# Side-chain requirements of a minibinder against a DsbD N-terminal domain

The starting design is a 70-residue minibinder whose three strands and helix lie against the target, a thiol:disulfide interchange protein DsbD N-terminal domain-containing protein from Cytophagales.

Target sequence: MNFFRNTSFLIILSGLTCGNIQDNNWVSYQKSILSPQVNPDTLVLFFTINQGFHIQSHKPEDDLLIPTELYLQETNNLSFGSPAFPEPEYFYVGNFKTLVFSNELIVKVPLIYSGKLNQNSIFGKLKYQPCNNQKCFFPRELSFKIDIIN

Starting binder sequence: NPKTYIAIAEVTEREKEGDLYLYKVRHKIYDDDGGEPVFRSIGYLRAANEDALFDILVEIVKEHVAEIEQ

The two are predicted to dock like this:
């Protein structure tokens, strides 16, 4: 019977001061709309994920992986229900697989009004961990602004 | 004051790919401030054996530490 035993490596490094590693933007905010066919109280957010990269699912299957999360700034008169992420897809390396979002991410968010809006915009953040087919990068926060038309 | 980083990489699975193996590696990096890992991820790395895999992991950890420190 063949079985694989887990091997652990310990690597100790002093901090380095050389090298200029620039932060890259792997995800871009495109636009938001209200969804007139489903519910006029539903905000639909569109993000684009760079070619060659993916981000982790909002519910990854390994607890070591950092899930994609959406935060929207609430006001006295506007709060939000739970974001509805799309169905993630499997990304394969050999026979290994992980749940990801690639190319386009569309998130639907219920709006909960409790009064007259007195803001021209809503600020949001998308927290994500970008990866390619070999490694993941540091988690990032994409800040974005949703314009409210009065 | 340079920080010290400790990376722990656990090889949980492998599969044969010709003369190489594809290893699944669970990876955490800690700094010397204690507490939670400053980095955590899963990598999929090809190497002939675990000795070669270790050399690859050292280079990857160097890249992550550089990213942490900017």
């Amino acid at each position: 019977m063949n079985f694989f035993r887990n091997t652990s490596f310990l690597i100790i490094l002093s901090g380095l001061t050389c090298g200029n590693i620039q932060d890259n933007n792997w995800v871009s905010y495109q636009k938001s709309i209200l969804s007139p066919q489903v519910n006029p109280d539903t905000l639909v957010l569109f993000f684009t994920i760079n070619q060659g990269f993916h981000i982790q699912s909002h519910k990854p299957e390994d607890d070591l992986l950092i899930p994609t999360e959406l935060y929207l700034q609430e006001t006295n008169n506007l709060s939000f229900g739970s974001p509805a992420f799309p169905e993630p897809e499997y990304f394969y390396v050999g026979n290994f697989k992980t749940l990801v979002f690639s190319n386009e991410l569309i998130v639907k968010v219920p709006l909960i009004y409790s009064g007259k809006l007195n803001q021209n915009s809503i600020f949001g953040k998308l927290k994500y961990q970008p990866c390619n087919n070999q490694k993941c990068f540091f988690p990032r926060e994409l800040s974005f602004k949703i314009d409210i038309i009065n | 004051n340079p920080k010290t980083y400790i990376a722990i990489a656990e090889v949980t699975e492998r599969e044969k790919e010709g003369d190489l193996y594809l290893y699944k590696v669970r990876h955490k990096i800690y700094d010397d401030d204690g507490g939670e890992p400053v980095f955590r991820s899963i990598g999929y790395l090809r190497a002939a054996n675990e000795d070669a895999l270790f050399d690859i992991l050292v280079e990857i950890v160097k890249e992550h530490v550089a990213e942490i420190e900017q």

The binder's first strand pairs with the target backbone from T7 to G15. Its other strands meet the target's D62–I66 loop, V93 and F96, while its helix covers the target's F9, I11 and L13 and reaches K135, F138 and R140.

Structures and effects on binding are computed throughout, so they are plausible estimates rather than measurements. Each variant carries a binder mutation and is compared with the parent, the best design up to that point.

## 1. I8L

I8L, in the first strand, is predicted to leave the stability of the complex unchanged. Isoleucine only grazes the target's F9 and L10, whereas leucine rests against L10. The closer contact brings no evident gain, and the starting design remains the parent.

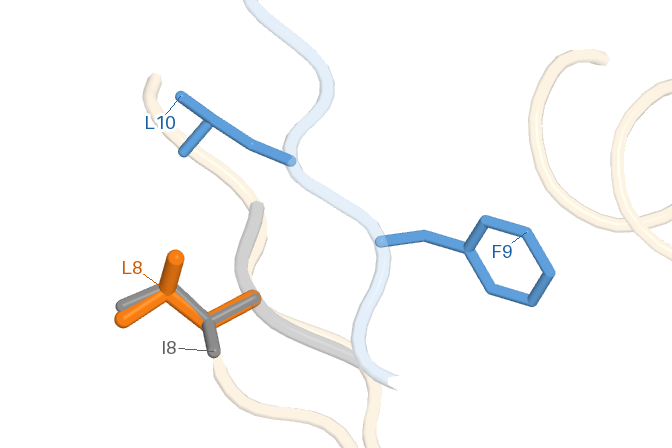
I8L beside target F9 and L10, with the old side chain gray, the new one orange and target residues blue. These views use one predicted model apiece and draw its polar contacts as dashes; the discussion ignores those that don't recur across predictions.

## 2. V58F

The helix mutation V58F has no appreciable predicted effect. Valine touches the target's I11, and phenylalanine extends that contact to L13. This hydrophobic surface seems to accept a larger side chain without rewarding it, so V58 stays.

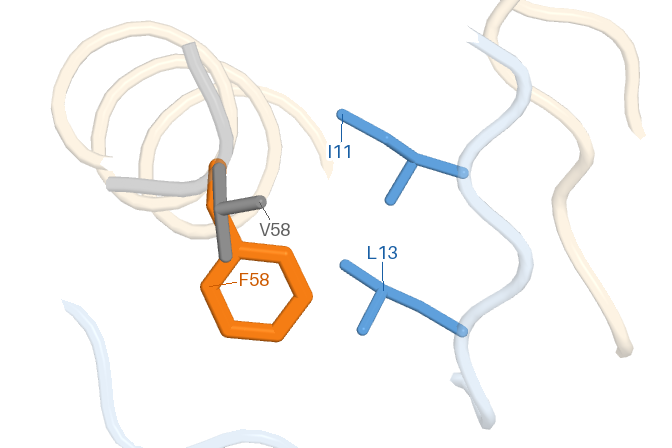
V58F with target I11 and L13.

## 3. E17D

With E17D, predicted stability stays about the same. The first-strand glutamate merely brushes the target's G94, and the shorter aspartate makes no consistent contact. Binder I6 also leaves target L10, apparently at little cost. The parent is retained.

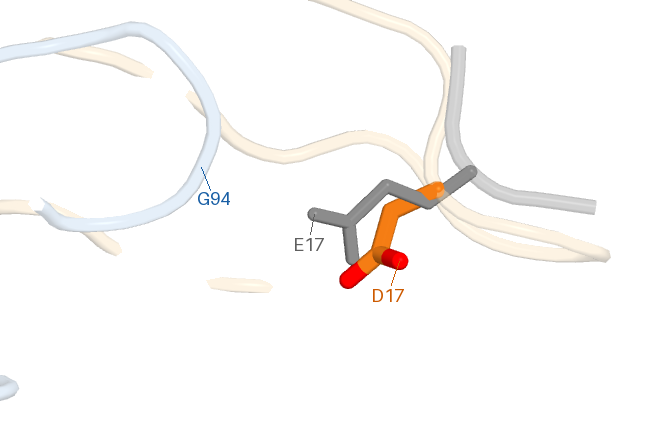
E17D near target G94.

## 4. H64I

H64I is predicted to stabilize the complex greatly. The helix histidine skims the target's K135 and C136, yet isoleucine has no persistent target contact. Instead, binder S41, I60 and E67 gain contacts with target C136, K135 and F137, respectively, while some others lapse, including binder R26's salt bridge to target D63.

The benefit therefore looks indirect: a nonpolar side chain may seat the helix better against this part of the target. This variant becomes the parent.

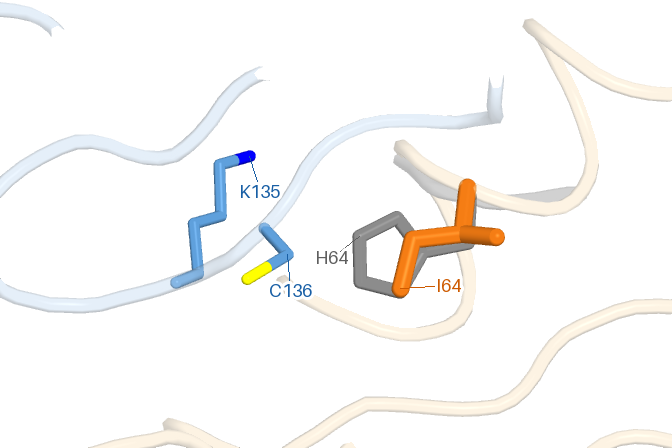
H64I with target K135 and C136.

## 5. S41N

In the third strand, S41N is predicted to destabilize the complex. Asparagine keeps serine's contact with the target's C136 and adds a hydrogen bond to Q129. However, binder Y44 loses its backbone hydrogen bond to target Q134, and binder I60 parts from target K135. The larger residue may disturb the surrounding fit, and serine is kept.

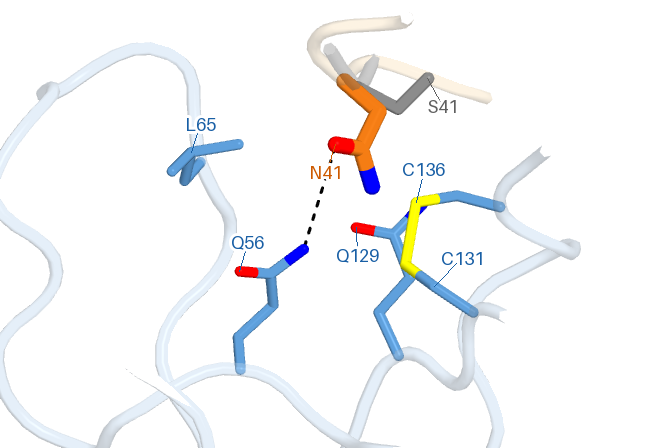
S41N among target L65, Q129, C131 and C136.

## 6. I60D

A large destabilization is predicted for I60D. The helix isoleucine lies against the target's K135, which aspartate hardly reaches, and no salt bridge forms despite the opposite charges. Lysine's long hydrocarbon stem probably suits a nonpolar neighbor, and a partly buried carboxylate would be costly. I60 is retained.

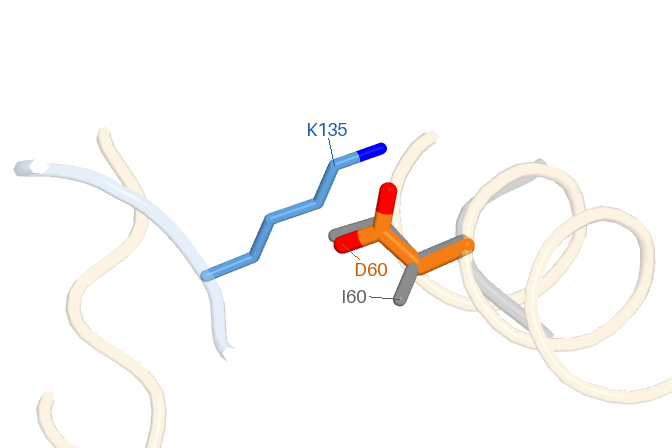
I60D beside target K135.

## 7. R40N

R40N is predicted to destabilize the complex severely. From the third strand, arginine hydrogen-bonds to the backbone of the target's D63 and L64 and lies along L64 and I66, while its own backbone bonds to Q129. Asparagine retains only the L64 contact, presumably being too short to span the loop. The mutation is discarded.

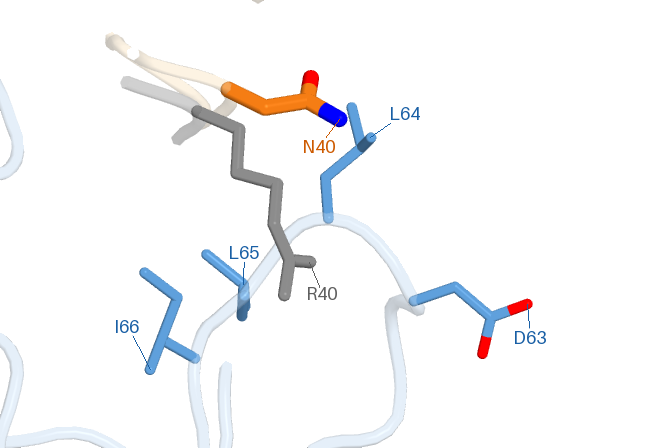
R40N against target D63, L64, L65 and I66.

## 8. E17R

The charge reversal E17R is predicted to destabilize the complex. Glutamate grazes the target's G94, and arginine just reaches G94 and N95. These faint contacts do not explain the result, although the tolerance of aspartate suggests that charge or bulk matters here. E17 stays.

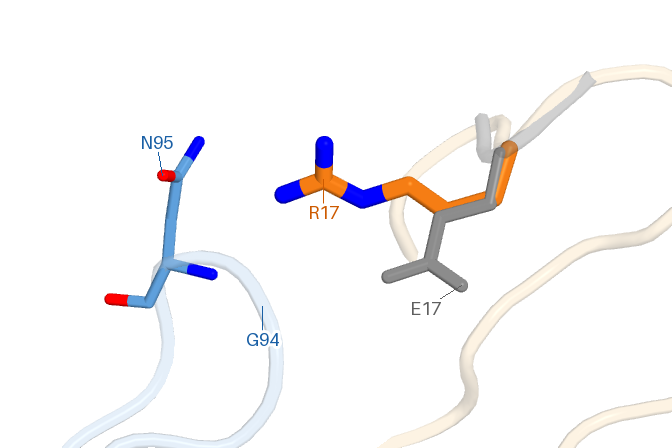
E17R near target G94 and N95.

## 9. F39V

F39V is predicted to destabilize the complex strongly. The third-strand phenylalanine covers the target's C136 and F138, but valine reaches only F138. Neighboring binder R40 also loses its hydrogen bond to target L64 and its contact with I66. New polar contacts elsewhere do not compensate, suggesting that the ring fills an important space. The parent stands.

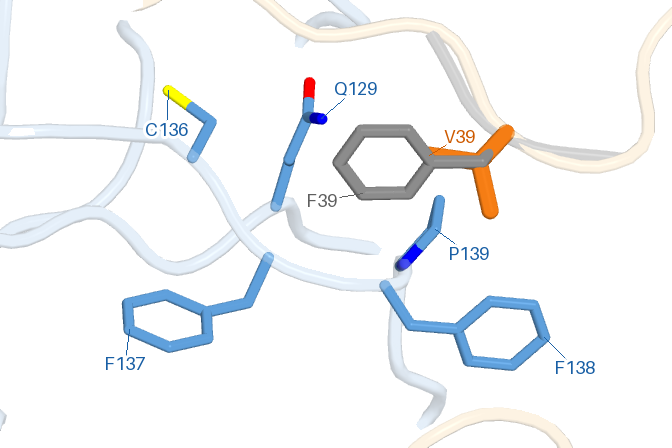
F39V with target Q129, C136, F137 and F138.

## 10. R40E

For R40E, the prediction is a much less stable complex. Like asparagine, glutamate keeps only the contact with target L64. It cannot donate hydrogen bonds to backbone carbonyls, and it brings negative charge toward the target's D62 and D63. Since the neutral replacement also fares badly, losing arginine's reach and donors is the likelier common cause. R40 is kept.

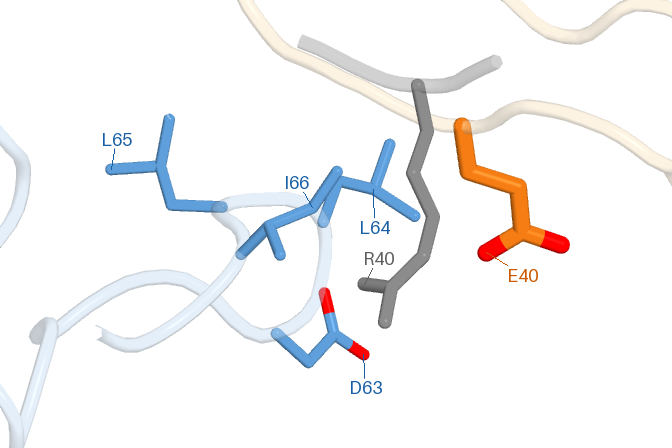
R40E against target D63, L64, L65 and I66.

## 11. A9L

A9L is predicted to be neutral. Both residues make the first strand's backbone hydrogen bond to the target's F9, and leucine adds side-chain contacts with F9 and I11. Binder I60 meanwhile loses target K135, which may offset any gain. Alanine remains.

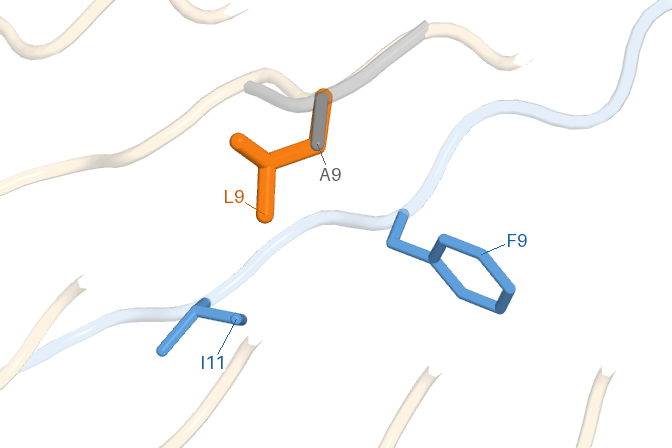
A9L with target F9 and I11.

## 12. Y5V

Little changes in predicted stability with Y5V. The backbone hydrogen bond to the target's L13 survives, while the side-chain contact shifts from G15 to L16. This end of the first strand seems to depend mainly on backbone pairing. The mutation is not adopted.

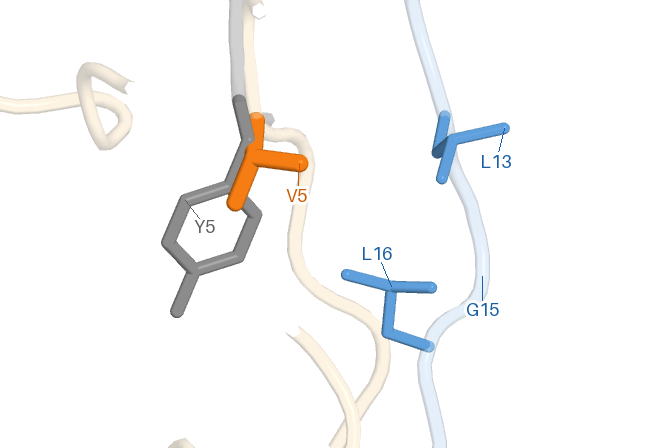
Y5V with target L13, G15 and L16.

## 13. F39Y

F39Y is predicted to stabilize the complex. Tyrosine preserves the ring's contacts with the target's C136 and F138 and adds a hydrogen bond to the C136 backbone, while binder I64 now meets target F137. The hydroxyl plausibly supplies a polar anchor without sacrificing the bulk that valine lacks. This variant is the new parent.

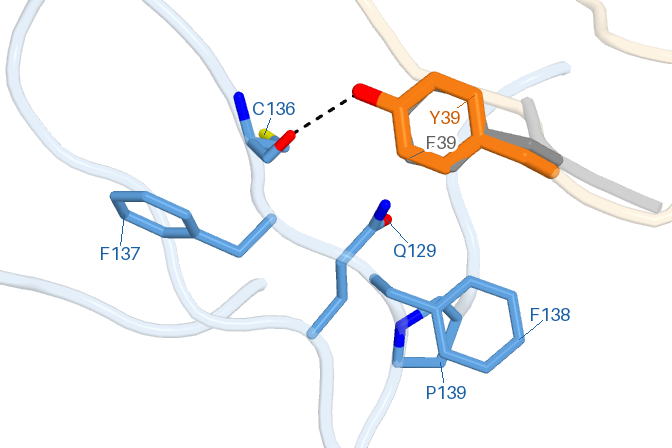
F39Y with target Q129, C136, F137 and F138.

## 14. I8L

On the parent carrying H64I and F39Y, I8L again makes no clear predicted difference. Leucine settles against the target's L10, which isoleucine only brushes, and binder V65 replaces V61 against target L13. Either isomer seems adequate, and isoleucine stays.

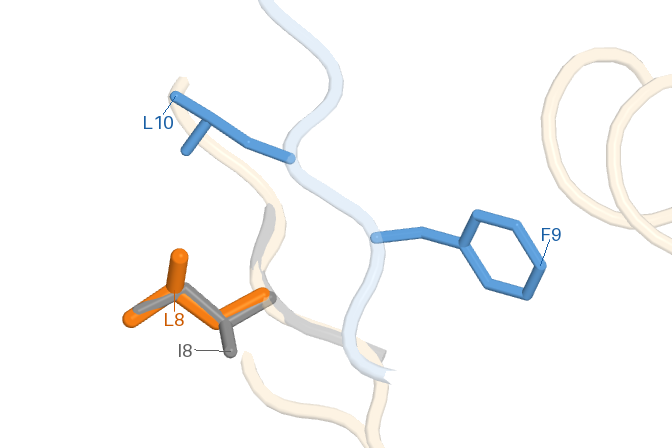
I8L beside target F9 and L10.

## 15. L57I

The helix mutation L57I is predicted to stabilize the complex. Both side chains rest on the target's F9, so the contacts do not explain the gain. Isoleucine's branching may fit the ring, or the binder's own core, more closely. The mutation is carried into the parent.

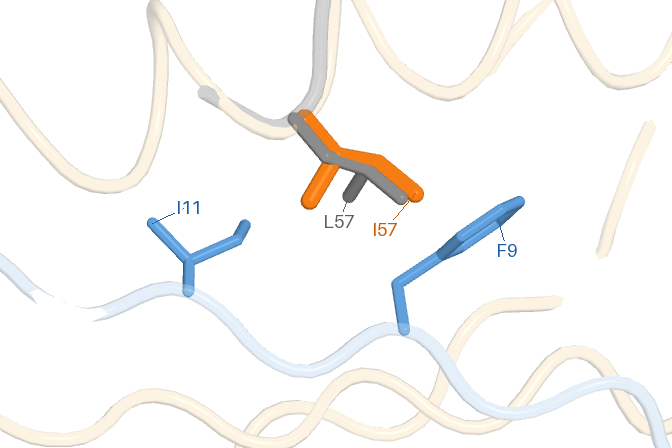
L57I with target F9 and I11.

## 16. G43K

Predicted stability falls sharply with G43K. The third-strand glycine sits at the edge of contact with the target's Q134, and lysine finds no lasting partner. Binder Y44 loses its backbone hydrogen bond to that glutamine, and binder L45 loses contact with it too. Glycine probably permits a close approach or backbone shape that lysine prevents, and it is retained.

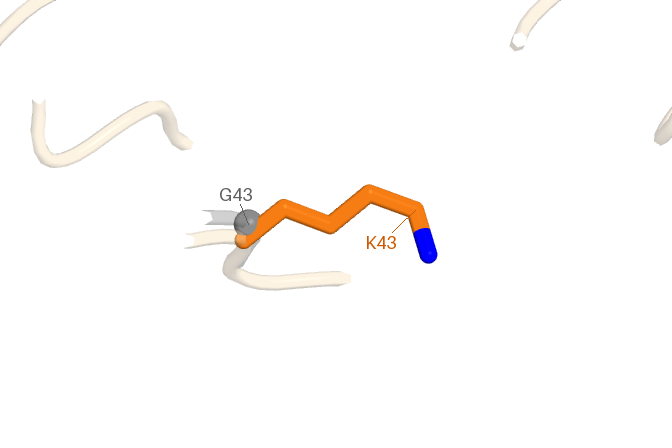
G43K with the old binder laid onto the new pose, and no target residue near enough to draw.

## 17. E67V

E67V is predicted to destabilize the complex markedly. The helix glutamate lies against the target's F137 and F138, hydrogen-bonds to the F138 backbone and forms a salt bridge with R140. Valine keeps only nonpolar contact with F138, and binder Y39 no longer rests against target C136. The site appears to need both length and a carboxylate, so E67 stays.

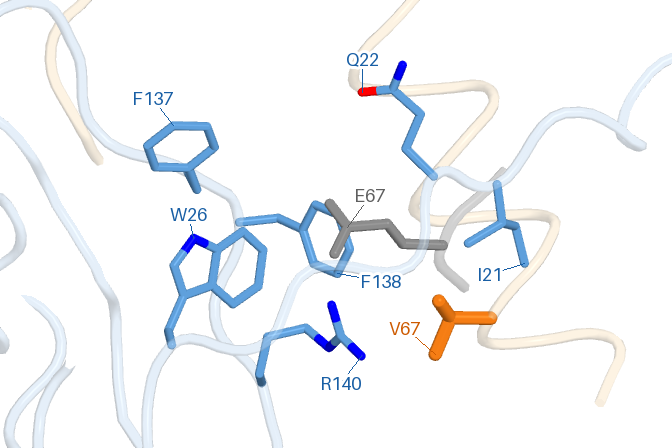
E67V with target W26, F137, F138 and R140.

## What the target favors

The best design combines H64I, F39Y and L57I. It is predicted to form a far more stable complex than the starting design, and its interface is modelled with confidence.

Final binder sequence: NPKTYIAIAEVTEREKEGDLYLYKVRHKIYDDDGGEPVYRSIGYLRAANEDALFDIIVEIVKEIVAEIEQ

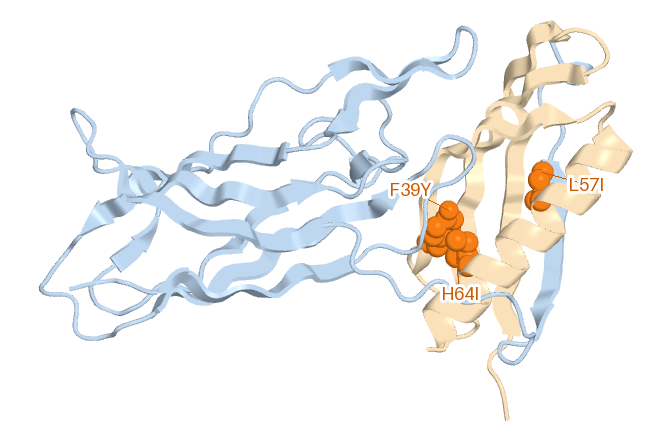
The final complex, with the target pale blue, the binder pale orange and side chains that differ from the start as orange spheres.

Around the target's Q134–R140 segment, the predictions favor an aromatic ring at binder position 39, preferably tyrosine, nonpolar residues such as isoleucine at 60 and 64, and glutamate at 67 facing target R140. Binder positions 41 and 43 do best as serine and glycine, and the target's D62–I66 loop calls for arginine at binder position 40.

Along the target's T7–G15 stretch, the predictions favor backbone pairing flanked by hydrophobic side chains, with isoleucine at binder position 57. Extra bulk at binder positions 9 and 58 brings no predicted benefit. The binder's contacts with target V93 and F96 persist, though the residues making them are untested.

In the binder, the predictions argue against shrinking 39, replacing the arginine at 40 or the glutamate at 67, enlarging 41 or 43, and placing an acid at 60 or an arginine at 17.